Side-chain swaps in a minibinder against a pectate lyase-like protein

The surface covered by this binder was a patch of loops and neighbouring strand on a parallel beta helix pectate lyase-like protein from Streptomycetaceae. Exposed leucines lay there among polar and charged side chains.

Target sequence: MTVDSNWSYGNGNGFTLGGGNGRAAVAHLVVNNAAWDNSGLGFNDEGNPGALRLTGNSAFRNLLSGFYLPDAAAVLTANAALDNGRDVQRGANSRSSGNSWDGKPVDLFQGTEPSAAEGPRPADGGLPRSAFLLPRTAAGATMTEQHPG

The 69-residue starting binder: MVEFIRPLKDGIVLIRFDGQEVIVDINDDHLDIELESGKKYTVKVDTGSPEFLNNPFKIMAEILAKIIQ

Computed backbone of the complex, before any changes:
Amino acid sequence: MTVDSNWSYGNGNGFTLGGGNGRAAVAHLVVNNAAWDNSGLGFNDEGNPGALRLTGNSAFRNLLSGFYLPDAAAVLTANAALDNGRDVQRGANSRSSGNSWDGKPVDLFQGTEPSAAEGPRPADGGLPRSAFLLPRTAAGATMTEQHPG
Amino acid sequence: MVEFIRPLKDGIVLIRFDGQEVIVDINDDHLDIELESGKKYTVKVDTGSPEFLNNPFKIMAEILAKIIQ
């Protein structure tokens, strides 16, 4: 399954990347999503041992973990995590490159005030333009829709 | 009710419960809790369980309500 350009906030868990019935190994492609202010987890593998490819996602202020992928054979590229209870928890067989946690601490986002992003939607139904979680580096979601037409 | 304020470091969070700030260190099999008074508690909790992962605010609120009574 592909999860692309989605925004999840104020929920229990942001994105659940399980295998459906039981703990079947299911591959997911997870690109350009943001999870913030969730009471539990930003991105949750739900016991899925499958190949999860997470690229360019952001997790901000989730109480437990931004990225909670202890079971998945995850490939994590260019994701950003900030101010979560833990930014990332991942299994030993996962691979991680270019993520905010792979290098020295840097200022990740232009802004962290969510009110503009949580305001009224523009006519096209997309996320309102703001500085909220807008990346300063290559890591994280673009905070815009990826589909030009 | 529980409100998440900010992390203090990996796995240690500052929350607000009933008007007071509380430090919670979330470990695999317990929570270490420090109240504003400086009183400290260790409470056994499976923090990897589906119950905790899906309802952390509820479970923390129940624990804190018992401690503060």
């Amino acid at each position: 399954m592909t999860v692309d350009s989605n925004w999840s906030y104020g929920n229990g868990n942001g994105f659940t990347l399980g295998g459906g019935n039981g703990r079947a190994a299911v591959a997911h492609l997870v690109v350009n999503n943001a999870a913030w202010d969730n009471s539990g987890l930003g991105f949750n593998d739900e016991g899925n041992p499958g190949a999860l490819r997470l690229t360019g996602n952001s997790a901000f202020r989730n109480l437990l973990s931004g990225f909670y992928l202890p079971d998945a054979a995850a490939v994590l590229t260019a994701n950003a995590a900030l101010d979560n209870g833990r930014d990332v928890q991942r299994g030993a067989n996962s691979r991680s490159s270019g993520n905010s946690w792979d290098g020295k601490p840097v200022d990740l986002f232009q802004g962290t005030e969510p009110s503009a992003a949580e305001g009224p939607r523009p006519a096209d139904g997309g996320l309102p333009r703001s500085a909220f979680l807008l990346p300063r580096t290559a890591a994280g979601a673009t905070m815009t829709e990826q589909h030009p037409g | 009710m529980v409100e998440f304020i900010r992390p203090l470091k990996d796995g240690i969070v500052l929350i607000r419960f009933d008007g007071q700030e509380v430090i919670v260190d979330i470990n695999d099999d317990h929570l270490d809790i420090e109240l504003e008074s400086g009183k400290k508690y260790t409470v056994k909790v499976d923090t990897g369980s589906p119950e905790f992962l899906n309802n952390p605010f509820k479970i923390m609120a129940e624990i804190l309500a018992k401690i503060i009574q």

Every structure and binding outcome here came from prediction, and nothing was measured. Each design made one swap in the baseline, meaning the best binder up to that point.

The first design changed valine 13 to leucine in the binder's second strand, where valine rested against target Leu63. The swap greatly loosened predicted binding. No reliable bound arrangement emerged, perhaps because the longer side chain lacked room.

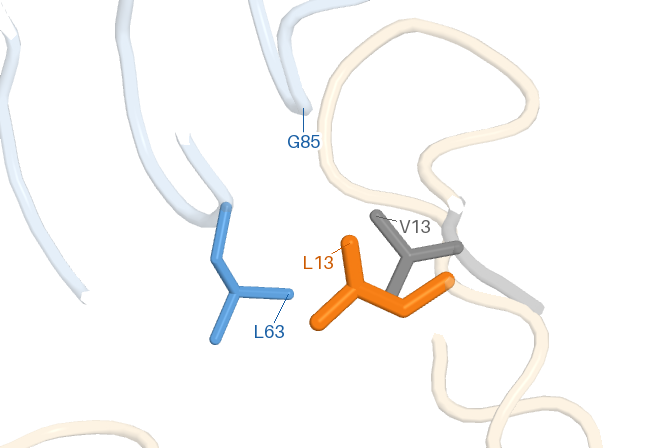
Valine 13 to leucine is overlaid on the earlier pose near target Leu63 and Gly85, with the old side chain gray, the new one orange and target residues blue. These views use one predicted model apiece and draw its polar contacts as dashes; a bond that most other predictions lack is treated as absent in the text.

On the same strand, isoleucine 15 to tyrosine replaced a residue that only grazed target Leu63. It rendered the binder far less potent in the prediction. The complex was uncertain, and a large polar ring may have disturbed the binder's own packing.

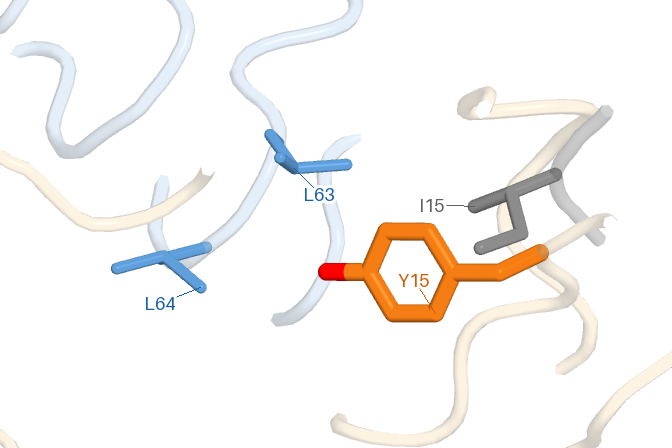
Isoleucine 15 to tyrosine is shown with target Leu63 and Leu64.

Aspartate 10 to tyrosine altered a binder loop residue that lay against target Arg86 and formed a salt bridge with it. Predicted affinity stood far below the baseline's. The binder could not be placed reliably, plausibly because the charge pairing was gone.

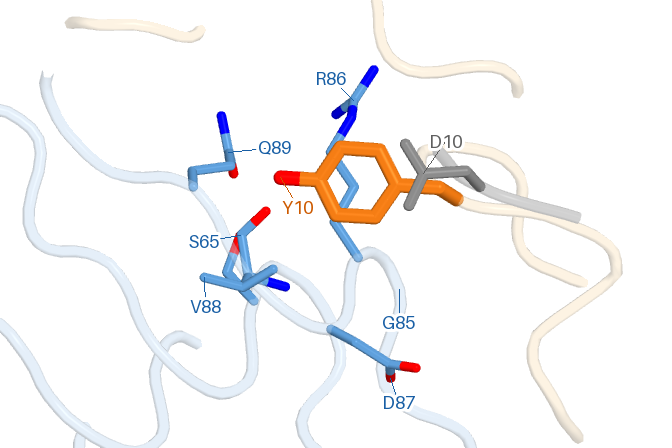
Aspartate 10 to tyrosine is overlaid on the earlier pose near target Arg86 and Asp87.

In the binder's first strand, proline 7 to serine replaced a ring touching target Asp83 and Asn84. The swap was computed to be roughly affinity-neutral and was not kept. Serine still met Asp83 and hydrogen-bonded to the target backbone at Asn84 and Gly85, possibly offsetting the lost ring contact.

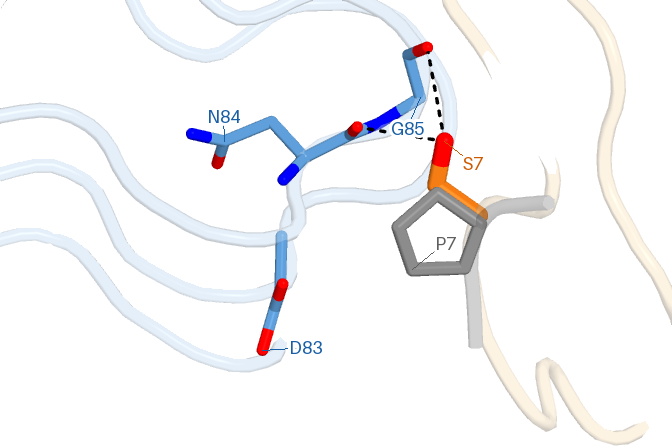
Proline 7 to serine is shown with target Asp83, Asn84 and Gly85.

Proline 7 to asparagine changed the same contact with target Asp83 and Asn84. This variant was expected to associate far less readily than the baseline. Its placement was unresolved, suggesting that a site suited to proline or serine could not take a larger amide.

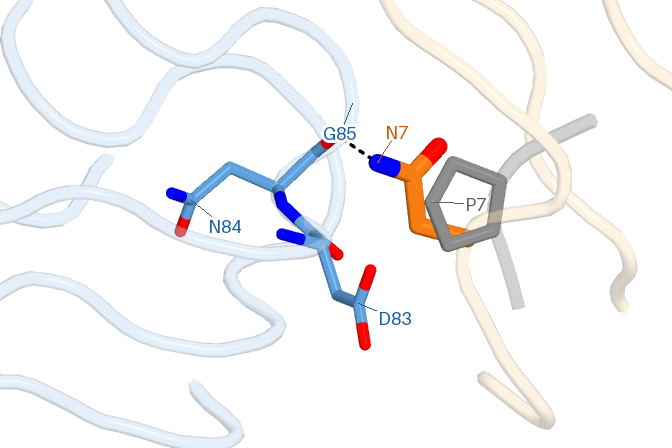
Proline 7 to asparagine appears beside target Asp83, Asn84 and Gly85.

Aspartate 10 to lysine reversed the binder charge paired with target Arg86. Built into the baseline, it sharply loosened modelled binding. No dependable complex resulted, consistent with repulsion between lysine and arginine.

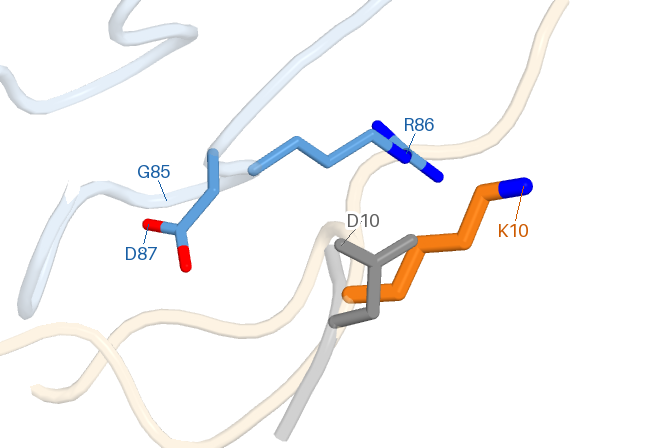
Aspartate 10 to lysine is overlaid on the earlier pose near target Arg86.

Phenylalanine 4 to valine shrank a first-strand residue that lay across target Arg61, Asn62 and Leu63. The binder's predicted potency fell steeply. Its position became uncertain, probably because valine could not span the surface the flat ring had covered.

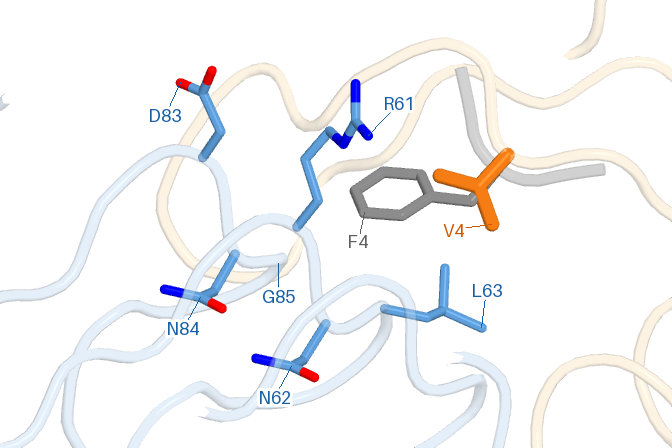
Phenylalanine 4 to valine is overlaid on the earlier pose near target Arg61, Asn62 and Leu63.

Phenylalanine 4 to tryptophan enlarged the ring facing those same target residues. Computed affinity stood far below that of the baseline. There was no trustworthy arrangement to inspect, but the result suggested that shape mattered beyond aromatic character.

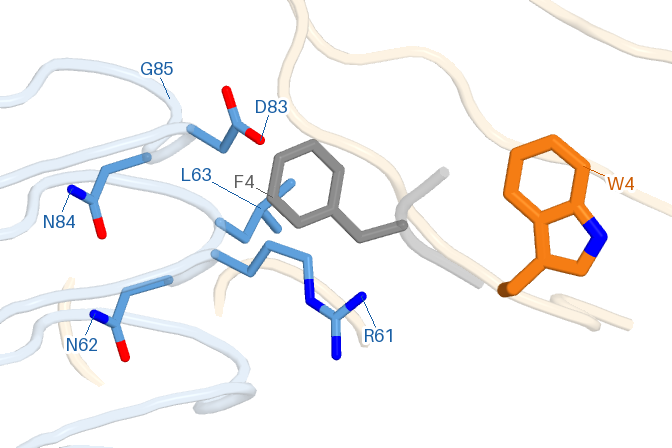
Phenylalanine 4 to tryptophan is overlaid on the earlier pose near target Arg61, Asn62 and Leu63.

In the binder's helix, asparagine 54 to tyrosine replaced a hydrogen-bond partner of target Asn13. The swap was predicted to be strongly affinity-reducing. The complex was poorly defined, and the long ring may have been unable to reproduce the compact amide's bond.

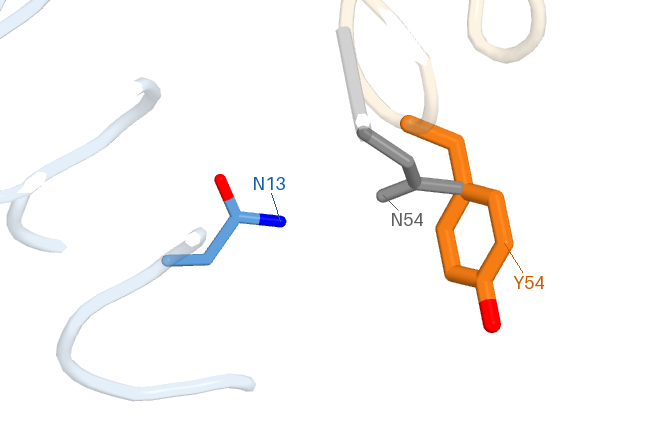
Asparagine 54 to tyrosine is shown with target Asn13.

Glycine 11 to lysine added a side chain where the binder's loop made a backbone-to-backbone hydrogen bond with target Gly85. The variant was expected to associate much less readily, and it had no settled placement. Glycine allows backbone angles that other residues resist, which this loop may have needed.

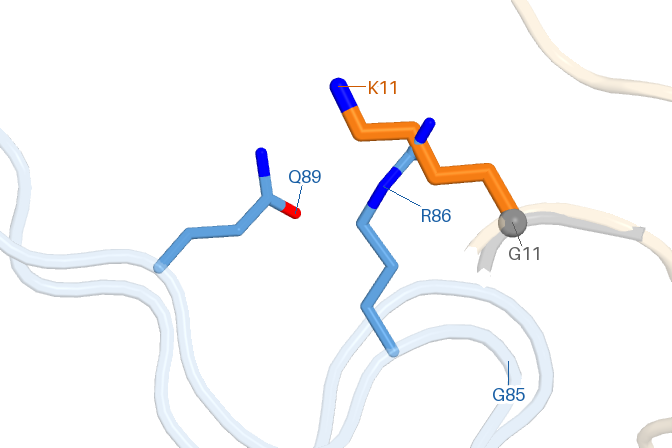
Glycine 11 to lysine is overlaid on the earlier pose near target Gly85, Arg86 and Gln89.

Glycine 48 to histidine changed a binder loop residue with no lasting target contact. Introduced into the baseline, still the starting sequence, it greatly tightened predicted binding. Histidine lay against target Tyr68 and hydrogen-bonded to it, so its polar ring probably extended the interface. This design became the baseline.

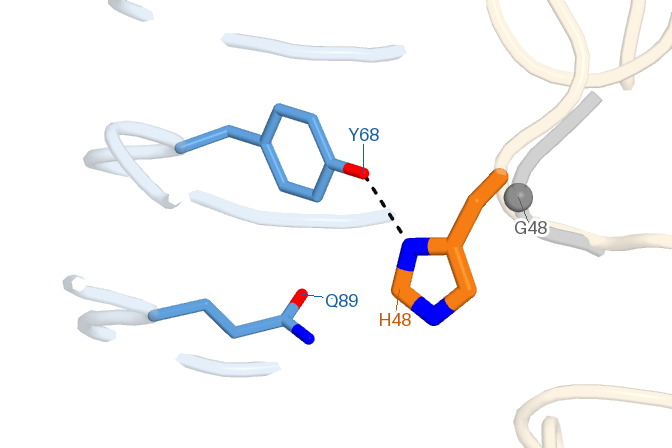
Glycine 48 to histidine is shown with target Tyr68 and Gln89.

Leucine 53 to valine shortened a binder helix residue touching target Leu41 and Tyr68. It left the binder far less potent in the prediction. Valine reached Leu41 but not Tyr68, a loss that apparently outweighed a new contact between binder Pro56 and target Ser39.

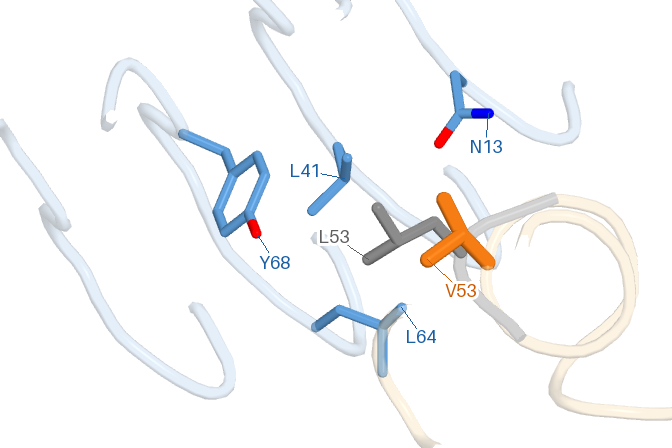
Leucine 53 to valine appears beside target Leu41, Leu64 and Tyr68.

Further along the helix, proline 56 to alanine replaced a ring resting on target Leu63 and Leu64. Predicted affinity stood above the baseline's, and the swap was carried forward with His48. Alanine retained only Leu64, so the contacts did not explain the gain, though alanine generally suits a helix better than proline.

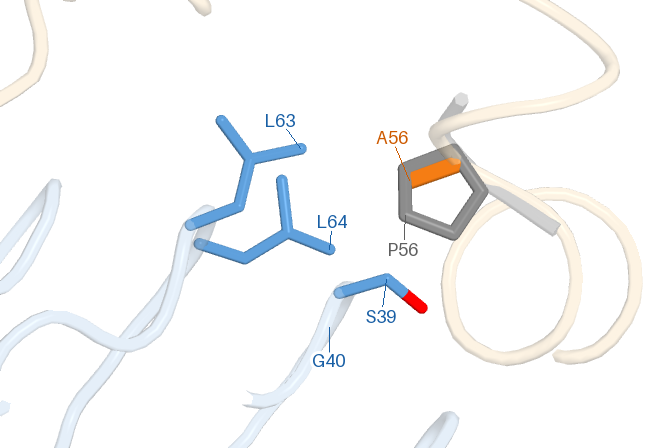
Proline 56 to alanine is shown with target Leu63 and Leu64.

Phenylalanine 4 to tyrosine added a hydroxyl to the binder ring covering target Arg61, Asn62 and Leu63. The swap was computed to be strongly affinity-reducing. Tyrosine held no stable contact, binder Ile5 met Leu63, and binder Pro7 left target Asp83 for Arg61 and Leu63. Binder Asp10 also lost target Arg86, suggesting that a poorly accommodated hydroxyl had shifted the interface.

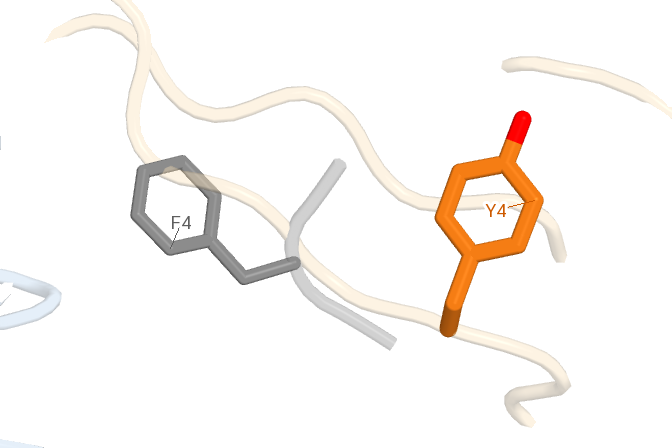
Phenylalanine 4 to tyrosine is shown with the old binder overlaid on the new pose and no target residue near enough to draw.

Valine 13 to alanine trimmed the second-strand side chain touching target Leu63. This variant was expected to associate far less readily than the baseline. Alanine only brushed Leu63, and together with the leucine result this implied a narrow size preference.

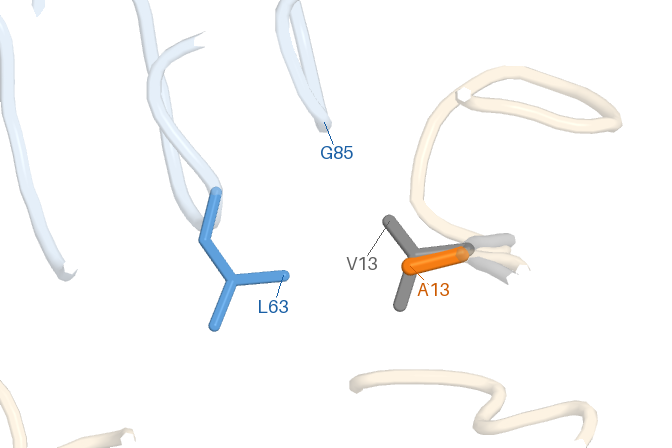
Valine 13 to alanine appears beside target Leu63 and Gly85.

Aspartate 10 to glutamate lengthened the binder's salt-bridge partner for target Arg86. It roughly preserved predicted binding and was not kept. Glutamate still lay against Arg86, without the salt bridge, and hydrogen-bonded to the backbone of target Asp87 while approaching its negative charge. These gains and costs may have cancelled.

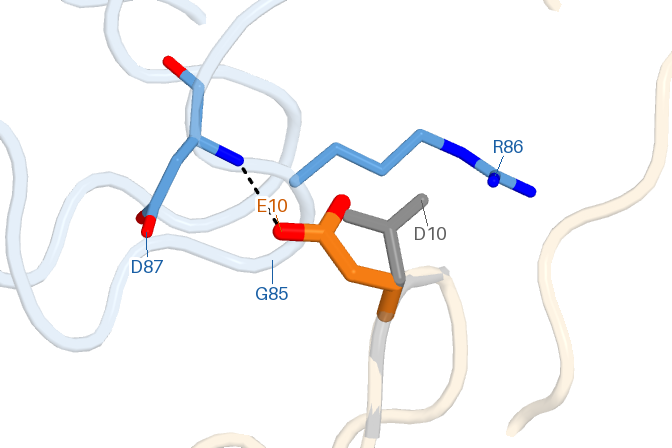
Aspartate 10 to glutamate is shown with target Arg86 and Asp87.

Phenylalanine 57 to valine removed a ring in the binder's helix that touched target Ser39 and Leu63. It made the binder more potent in the prediction and joined the baseline. Valine kept Ser39, while both it and binder Val13 lost contact with Leu63. The contacts alone did not explain this gain, although relief of crowding was possible.

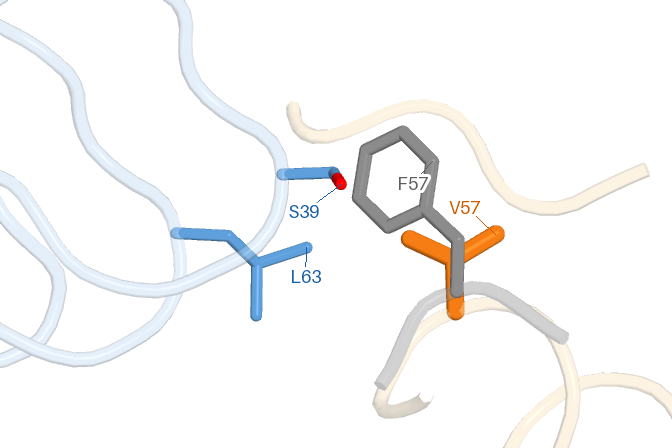
Phenylalanine 57 to valine is shown with target Ser39 and Leu63.

Aspartate 10 to asparagine put a neutral amide of similar size in place of the acid paired with target Arg86. Modelled affinity stood far below the baseline's. Asparagine instead made a backbone-to-backbone hydrogen bond with target Gly85. Binder Phe4 lost its contacts, while binder Ile5 met target Leu63 and binder Pro7 met target Arg61 and Leu63. The negative charge had probably helped keep the binder aligned.

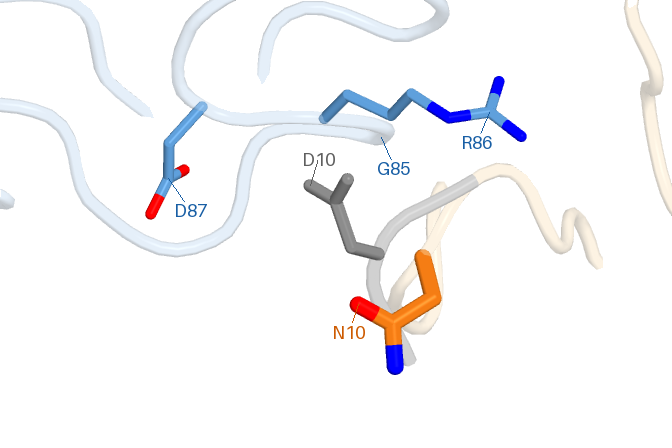
Aspartate 10 to asparagine appears beside target Gly85, Arg86 and Asp87.

The best design overall combined glycine 48 to histidine, proline 56 to alanine and phenylalanine 57 to valine. It was predicted to bind far better than the start, with a confidently modelled interface.

Final sequence: MVEFIRPLKDGIVLIRFDGQEVIVDINDDHLDIELESGKKYTVKVDTHSPEFLNNAVKIMAEILAKIIQ

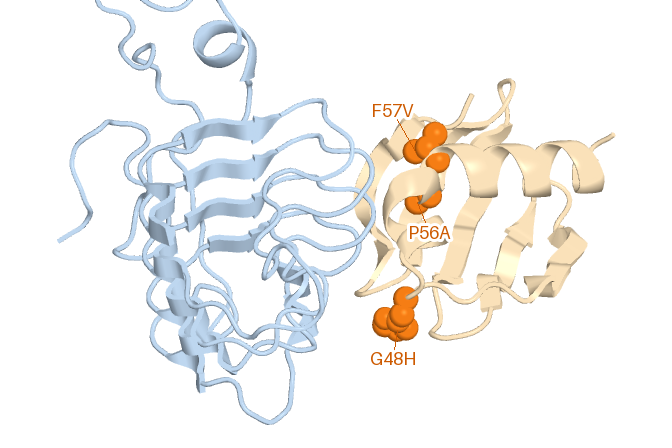
The final complex is shown with the target pale blue, the binder pale orange and the side chains that differ from the start as orange spheres.

The predictions favored a binder that covered the target's leucines with closely fitted nonpolar side chains. Binder Phe4 spanned target Arg61, Asn62 and Leu63, and Leu53 bridged target Leu41 and Tyr68. Binder Phe52 and Met60, never varied, met target Leu64 and Leu63 respectively. Alanine at 56 and valine at 57 suited the helix, while valine was the best size tried at 13, although its direct contact was absent from the final design.

Around these, the predictions favored an acid at binder position 10 facing target Arg86, glycine at 11 beside target Gly85, histidine at 48 against target Tyr68, and asparagine at 54 bonded to target Asn13. The backbone of binder Ile26 also bonded to Arg86, and position 7 accepted proline or serine. The swaps to avoid were those that removed or reversed the charge at 10, resized the side chain at 4 or 13, shortened it at 53, or added bulk at 7, 11, 15 or 54.